# Side-chain changes in a minibinder against a DUF1566 domain

A lysine on a target helix stood out at this site, where it met both backbone and side chains of the starting binder. The target was a DUF1566 domain-containing protein from a Deltaproteobacteria bacterium, and the binder was a 73-residue miniprotein. All structures and binding effects came from computation rather than experiment.

Target sequence: MTCWDSGGSVVMCEGTDHDGDIQAGATLSYVDNGDGTITDLNTGLMWEKKSDDGTIHDQDADYTWDNTFTVHVATLNSSTFAGHTDWRVPNRKELESILDLETFNPSVDPVFNTGCEPACTVTTCSCTLPSLVYWSSTSFASVPSIAWTVGFINGSVAGNSKSGNGFVRAVRGGL

Starting binder: MEKMYRVHKFPNGNPEYTFTYEPMTEEEVIEFLKSEGVENPELEEDDDGEPDYEVSFDGDLFEVVELLNWRKR

The predicted pose of the binder on its target:
């Protein structure tokens, strides 16, 4: 059994003797829509693709938690990205849903990380830079200055101060 | 399809440091929590992004979160 801490390190699992590869649940099924978005056919969610071209979609554009809403999502909606105005920051459970725990660095399906070369755009590549955590919209209820994040080196989850910096991948839809 | 979950352990209740276990079935989660000393764990469905189960035990916080998107080997 593999366990990891929020720093991305593989650590010993306490309290369980739990081994092996685990693949359960629905078959992963994504469609790259060709317009800078990816649809997850299992959840009905539509995800923003990331690029390396210095646009709003740039994989290394980082934000405080508040700025994920007031800058990133606001820009996507005001520009009607991919024809939509209902972009939002994913909640914790939605963000965890795009993890591919059979891969690492980044722990995503290739649809989220293919052909990521300098200057590529959301219609020519798909990027997931794992060097910072990715923000969710979910606050830690006990300490509201902290929000939940996902690390895509290996799929770790941690609460981080909202004043810190992280990446964001917007989402919309869902059934 | 059988639902899968991740268990996250926050030592001393500190949200900034997490141990995350490999995905488990509901039955495996229940057995894991019982082995930690938790009595009568019961997972709940939650659509708003909150954990499906949460408990503080012996100073640590445990959270159980359904993986909305997972494939069976």
């Amino acid at each position: 059994m593999t366990c990891w801490d929020s720093g991305g390190s593989v650590v010993m699992c306490e309290g369980t003797d739990h081994d092996g590869d685990i693949q359960a649940g629905a078959t992963l099924s994504y469609v790259d829509n060709g317009d800078g978005t990816i649809t997850d056919l299992n959840t009905g969610l539509m995800w923003e693709k990331k690029s390396d071209d210095g646009t709003i979609h740039d994989q290394d554009a980082d934000y405080t938690w508040d700025n994920t809403f007031t800058v990133h999502v606001a820009t996507l909606n005001s520009s009607t990205f991919a024809g939509h105005t209902d972009w939002r920051v994913p909640n914790r459970k939605e963000l965890e849903s795009i993890l591919d725990l059979e891969t690492f660095n980044p722990s995503v399906d290739p649809v989220f990380n293919t052909g990521c070369e300098p200057a590529c755009t959301v219609t020519t590549c798909s990027c997931t830079l794992p060097s910072l955590v990715y923000w969710s919209s979910t606050s830690f209820a006990s300490v509201p200055s902290i929000a939940w994040t996902v690390g895509f080196i290996n799929g770790s989850v941690a609460g981080n101060s909202k004043s810190g910096n992280g990446f964001v991948r917007a989402v919309r839809g869902g059934l | 399809m059988e639902k899968m979950y991740r268990v996250h352990k926050f030592p001393n209740g500190n949200p900034e440091y997490t141990f995350t276990y490999e995905p488990m079935t509901e039955e495996e989660v229940i057995e894991f929590l019982k082995s930690e000393g938790v009595e009568n764990p019961e997972l709940e469905e939650d659509d708003d992004g909150e954990p499906d189960y949460e408990v503080s035990f012996d100073g640590d916080l445990f959270e159980v979160v359904e993986l909305l998107n997972w494939r069976k080997r």

Each design changed the baseline, meaning the best binder up to that point.

## R6->M, P23->A and E28->D

The predicted interface after R6->M, P23->A and E28->D was less stable. Binder strand residue R6 had formed a salt bridge with target E96 and a hydrogen bond to the target G155 backbone. Methionine can make neither, and instead lay against target L101, which loop position 23 no longer reached. Helix position 28 lost a marginal contact. The changes were dropped.

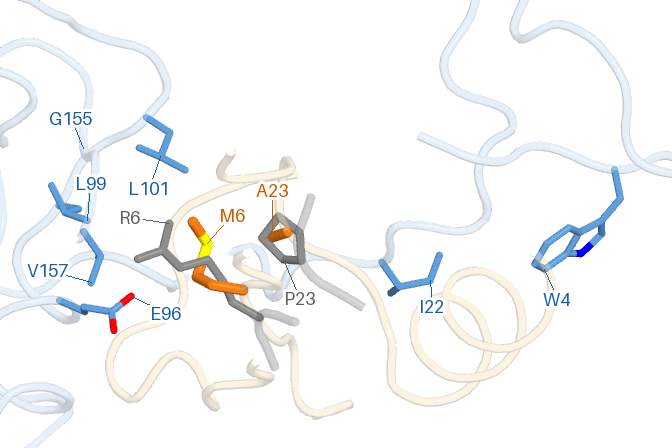
R6->M and P23->A near target E96, L101 and G155, with old side chains gray, new ones orange and target residues blue. Throughout, dashed lines are the polar contacts of just the one model drawn; some don't hold up in repeat predictions, and the text doesn't count them.

## M1->W and D46->W

With M1->W and D46->W, the target was predicted to be held about equally tightly. The terminal tryptophan kept contact with target G25 but not A26. Binder loop position 46 still bonded to target K93 through its backbone, which may explain its tolerance of a very different side chain. The baseline stayed.

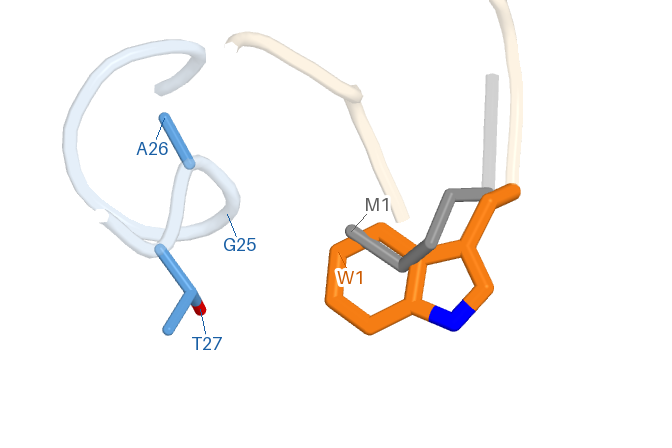
M1->W beside target G25, A26 and T27.

## F19->Y, E28->R and D52->F

Introducing F19->Y, E28->R and D52->F lowered the predicted affinity. Binder strand position 19 lost its packing against target V11, and R28 found no steady partner. On another strand, phenylalanine removed the salt bridge from binder D52 to target K93, a plausible but unisolated cost. None was kept.

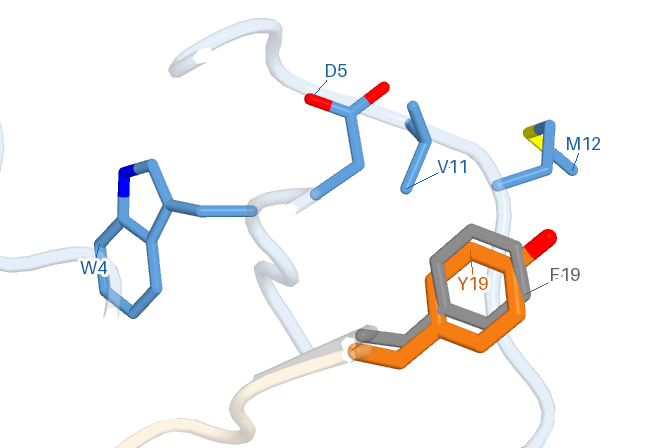
F19->Y near target W4, D5 and V11.

## H8->S and E22->I

H8->S and E22->I were expected to weaken binding. Binder strand residue H8 had rested on target V157, which the smaller serine only grazed. Loop residue E22 had hydrogen-bonded to target T2, whereas isoleucine has no polar side-chain atoms and made no steady contact. Nearby bonds from binder positions 17 and 18 also disappeared, and the pair was dropped.

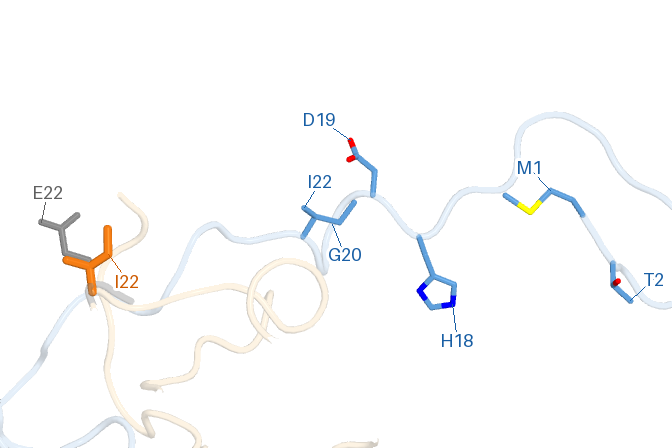
E22->I near target M1, T2 and H18.

## L68->K and N69->S

After L68->K and N69->S, the modelled interface was far less stable, and the binder could not be placed reliably. In this binder loop, L68 had lain against target K93 and S97, while N69 had hydrogen-bonded to target Y30, D40 and N42. Lysine may have been repelled by K93, and serine may have been too short for that polar network. The baseline stayed.

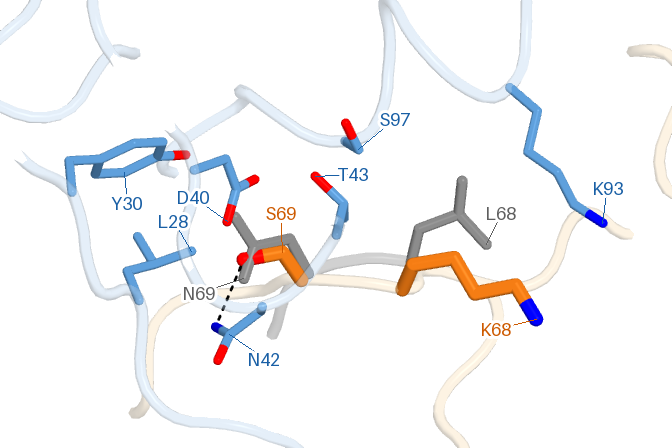
L68->K and N69->S with target Y30, D40, N42, K93 and S97.

## E63->Q

With E63->Q, the target was predicted to be held more tightly. This binder strand residue exchanged its salt bridge with target R92 for a hydrogen bond and gained packing against target W148. A neutral amide may be less costly than a carboxylate to shield from water beside an aromatic ring. This design became the baseline.

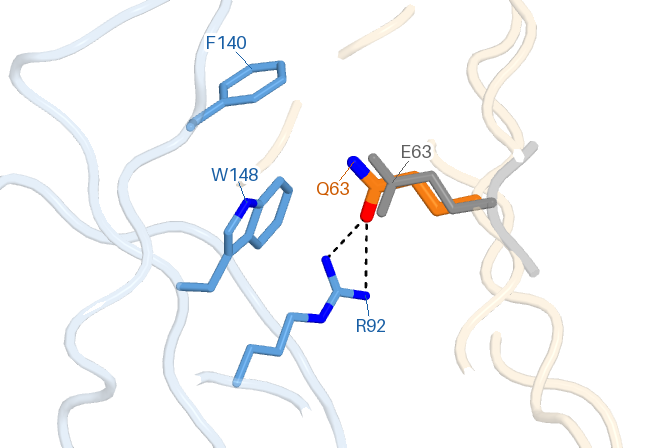
E63->Q with target R92, F140 and W148.

## E16->F, T18->S and T20->S

Introducing E16->F, T18->S and T20->S raised the predicted affinity. Binder loop position 16 gave up a backbone bond to target S6, but its new ring covered target I146, G159 and N160. S18 preserved the threonine's bonds to target S6 and V157.

On the adjoining binder strand, S20 kept its backbone pairing with target W4, shifted its packing from W4 to S156 and gained a hydrogen bond to the V157 backbone. Both the ring and the new bond could have helped. All three changes were carried forward.

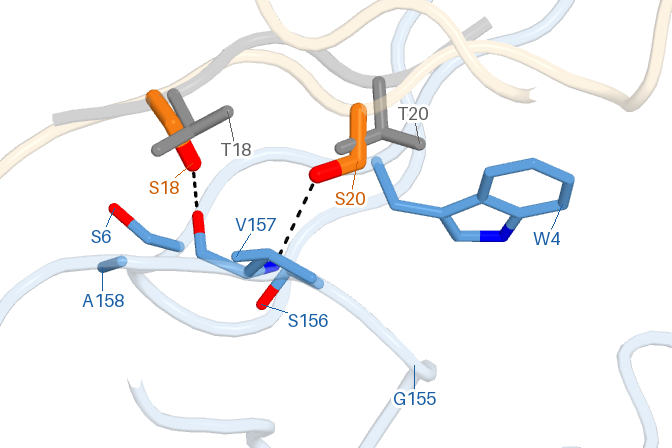
T18->S and T20->S with target W4, S6, S156 and V157.

## F16->M, D52->E and Q63->E

F16->M, D52->E and Q63->E were expected to weaken binding. Methionine reached target I146 but not G159 or N160, while binder E52 preserved the salt bridge to target K93. Binder E63 regained its salt bridge with target R92 and still touched W148, so that packing was not unique to glutamine. Lost ring coverage and the restored charge were both plausible costs. The set was dropped.

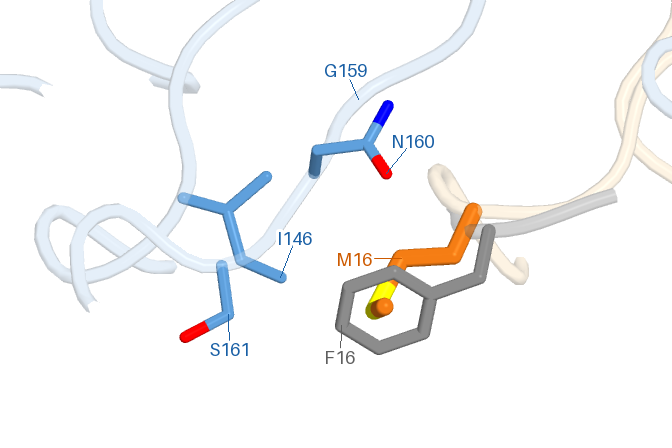
F16->M near target I146, G159 and N160.

## M4->F and D52->E

The modelled interface after M4->F and D52->E was about as stable as before. Binder loop position 4 merely traded target I22 for A24. E52 maintained the salt bridge to target K93, and the binder E50 backbone gained a bond to that lysine without evident net benefit. The baseline stayed.

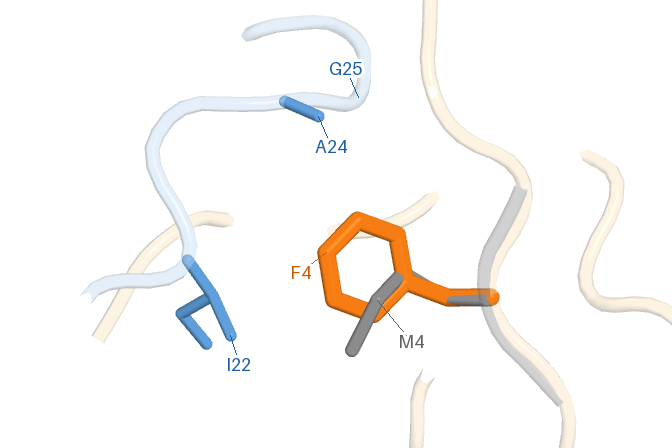
M4->F near target I22, A24 and G25.

## D52->E and E66->I

With D52->E and E66->I, the target was predicted to be held more tightly. Binder strand residue E66 had only brushed target K93, but isoleucine packed against it, presumably along the lysine's hydrocarbon stem. E52 kept the salt bridge, and the backbones of binder D48 and E50 gained bonds to K93. Since D52->E had brought no gain alongside M4->F, isoleucine was the likelier contributor, although it was not tested alone. Both changes entered the baseline.

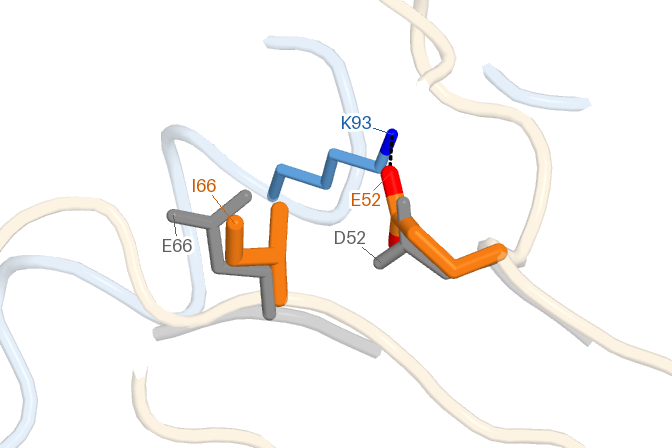
D52->E and E66->I around target K93.

## S20->L

Introducing S20->L sharply lowered the predicted affinity. Leucine retained the backbone pairing with target W4 and contact with S156, but had no hydroxyl to bond to the target V157 backbone. Its binder neighbor F19 also lost contact with target C3 and C13, suggesting that the added bulk disturbed the strand's fit. Serine was retained.

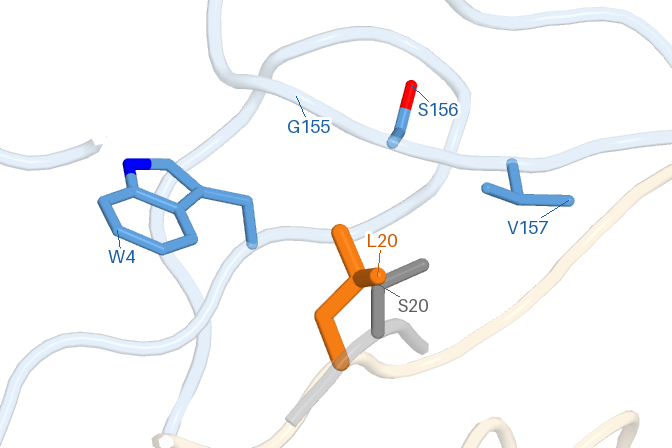
S20->L with target W4, S156 and V157.

## Y17->S, E22->F and Q63->T

Y17->S, E22->F and Q63->T were expected to weaken binding greatly. Binder loop residue Y17 had packed against and hydrogen-bonded to target D5; serine did neither, and adjacent S18 lost its bonds to target S6. Position 22 moved from target M1, W4 and H18 to C3 and I22. T63 preserved the glutamine's contacts, pointing to the other changes as likelier causes. None was kept.

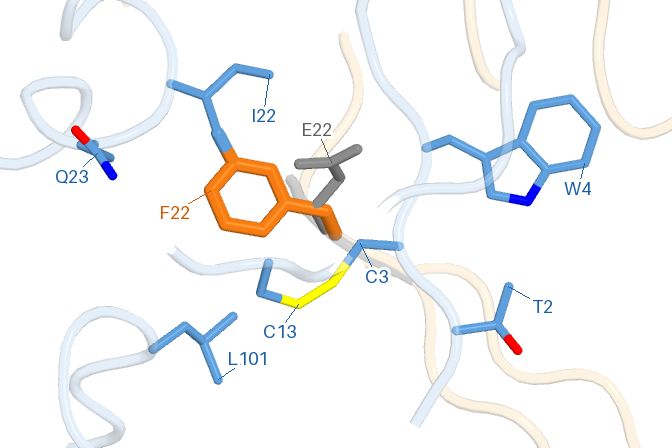
E22->F near target C3, W4 and I22.

## H8->S, F16->S and F32->Q

The modelled interface after H8->S, F16->S and F32->Q was far less stable. Binder H8, by then hydrogen-bonded to target E96, lost that bond and most of its contact with V157. Serine at position 16 was apparently too small to cover target I146, and helix position 32 lost a faint contact with target G15. The baseline stayed.

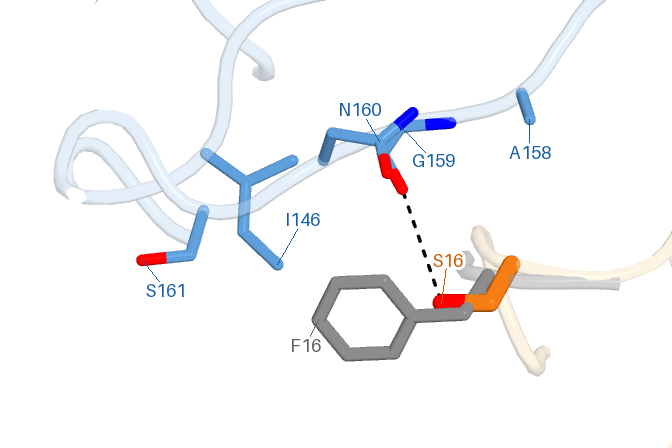
F16->S near target I146, A158 and G159.

## Y17->E, S18->V and I66->D

With Y17->E, S18->V and I66->D, the target was predicted to be held far more weakly, and no reliable binding arrangement emerged. Glutamate would bring a like charge toward target D5, valine lacks a hydroxyl for the target V157 backbone, and aspartate offers little nonpolar surface to target K93. Any of these could have contributed, and all were dropped.

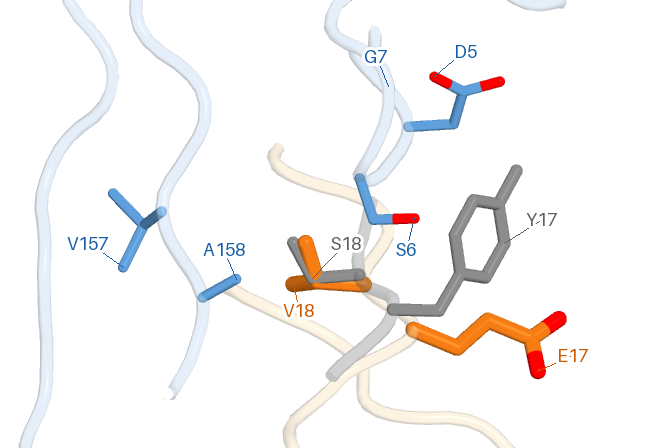
Y17->E and S18->V with target D5, S6 and V157.

## F16->E, F32->Y and E54->K

Introducing F16->E, F32->Y and E54->K sharply lowered the predicted affinity. Glutamate only skimmed the target surface around I146 and G159, again consistent with a preference for the ring there. Binder Y32 gained packing on target M1, while strand position 54 lost a marginal contact with target F140. The baseline stayed.

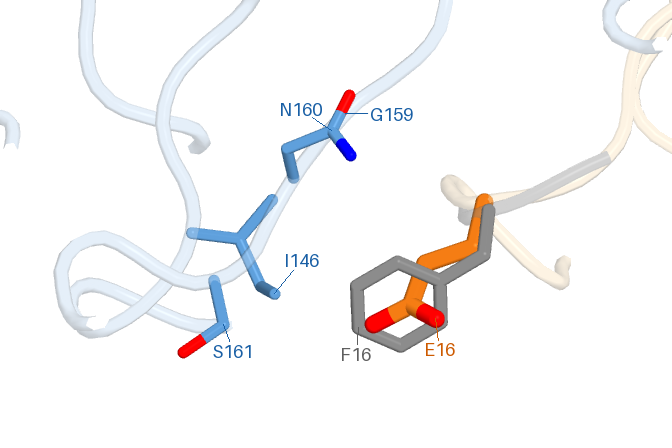
F16->E near target I146, G159 and S161.

## E54->F

E54->F was expected to weaken binding. The binder's glutamate had only grazed target F140, and the new ring made no steady contact. Elsewhere, binder E28 lost its hold on target H18 and binder P23 left target I22. The local contacts did not explain the decline, and the change was dropped.

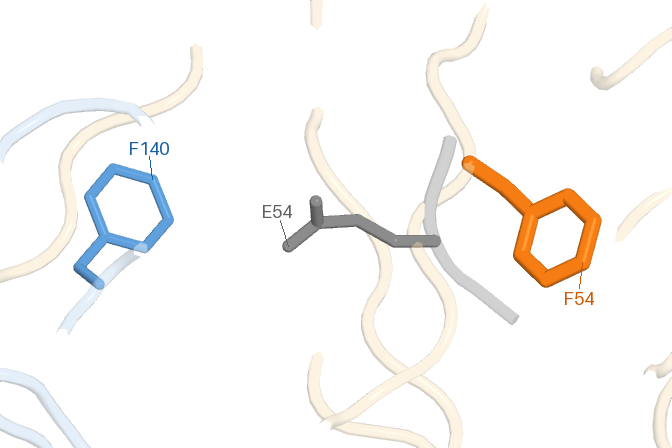
E54->F and target F140.

## E22->F, Q63->A and K72->L

After E22->F, Q63->A and K72->L, the modelled interface was far less stable, with no dependable placement of the binder. Alanine could not reproduce the bond from binder Q63 to target R92, and phenylalanine may have fitted poorly near target M1, W4 and H18. Binder loop residue K72 had been only peripheral, near target G25. The baseline stayed.

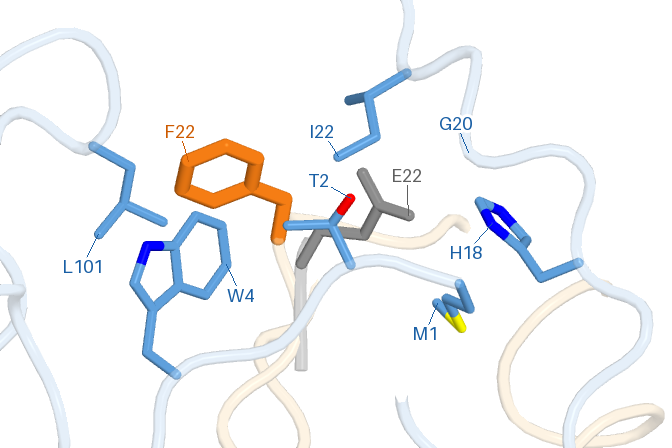
E22->F laid onto the baseline's pose, near target M1, W4 and H18.

## The resulting binder

The best design combined E16->F, T18->S, T20->S, D52->E, E63->Q and E66->I. It had a confidently modelled interface and was predicted to bind far better than the starting binder.

Final binder: MEKMYRVHKFPNGNPFYSFSYEPMTEEEVIEFLKSEGVENPELEEDDDGEPEYEVSFDGDLFQVVILLNWRKR

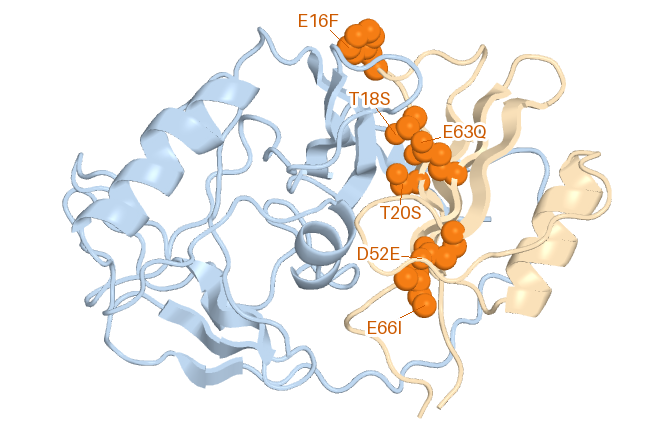
The whole final complex, with the target pale blue, the binder pale orange and side chains that differ from the start as orange spheres.

## What the predictions favored

Binder positions 15 to 22 carried much of the interface, with backbone bonds to target W4, S6 and G159. The predictions favored an aromatic ring at 16 over target I146, tyrosine at 17 against target D5, and small hydroxyl residues at 18 and 20 facing the target V157 backbone.

Around target K93, they favored an acid at binder position 52, nonpolar side chains at 66 and 68, and backbone bonds from the loop spanning 46 to 50. Neutral glutamine at 63 was preferred to glutamate beside target R92 and W148. Binder R6 and H8 near target E96, and N69 among target Y30, D40 and N42, appeared worth preserving, although none was changed alone.

The clearest changes to avoid were leucine at 20 and phenylalanine at 54. Designs with a non-aromatic replacement for F16 or Y17, or a hydrophobic residue at 22, also had lower predicted affinity, though each carried other changes. Larger aromatics at peripheral binder positions 1 and 4 brought no evident gain.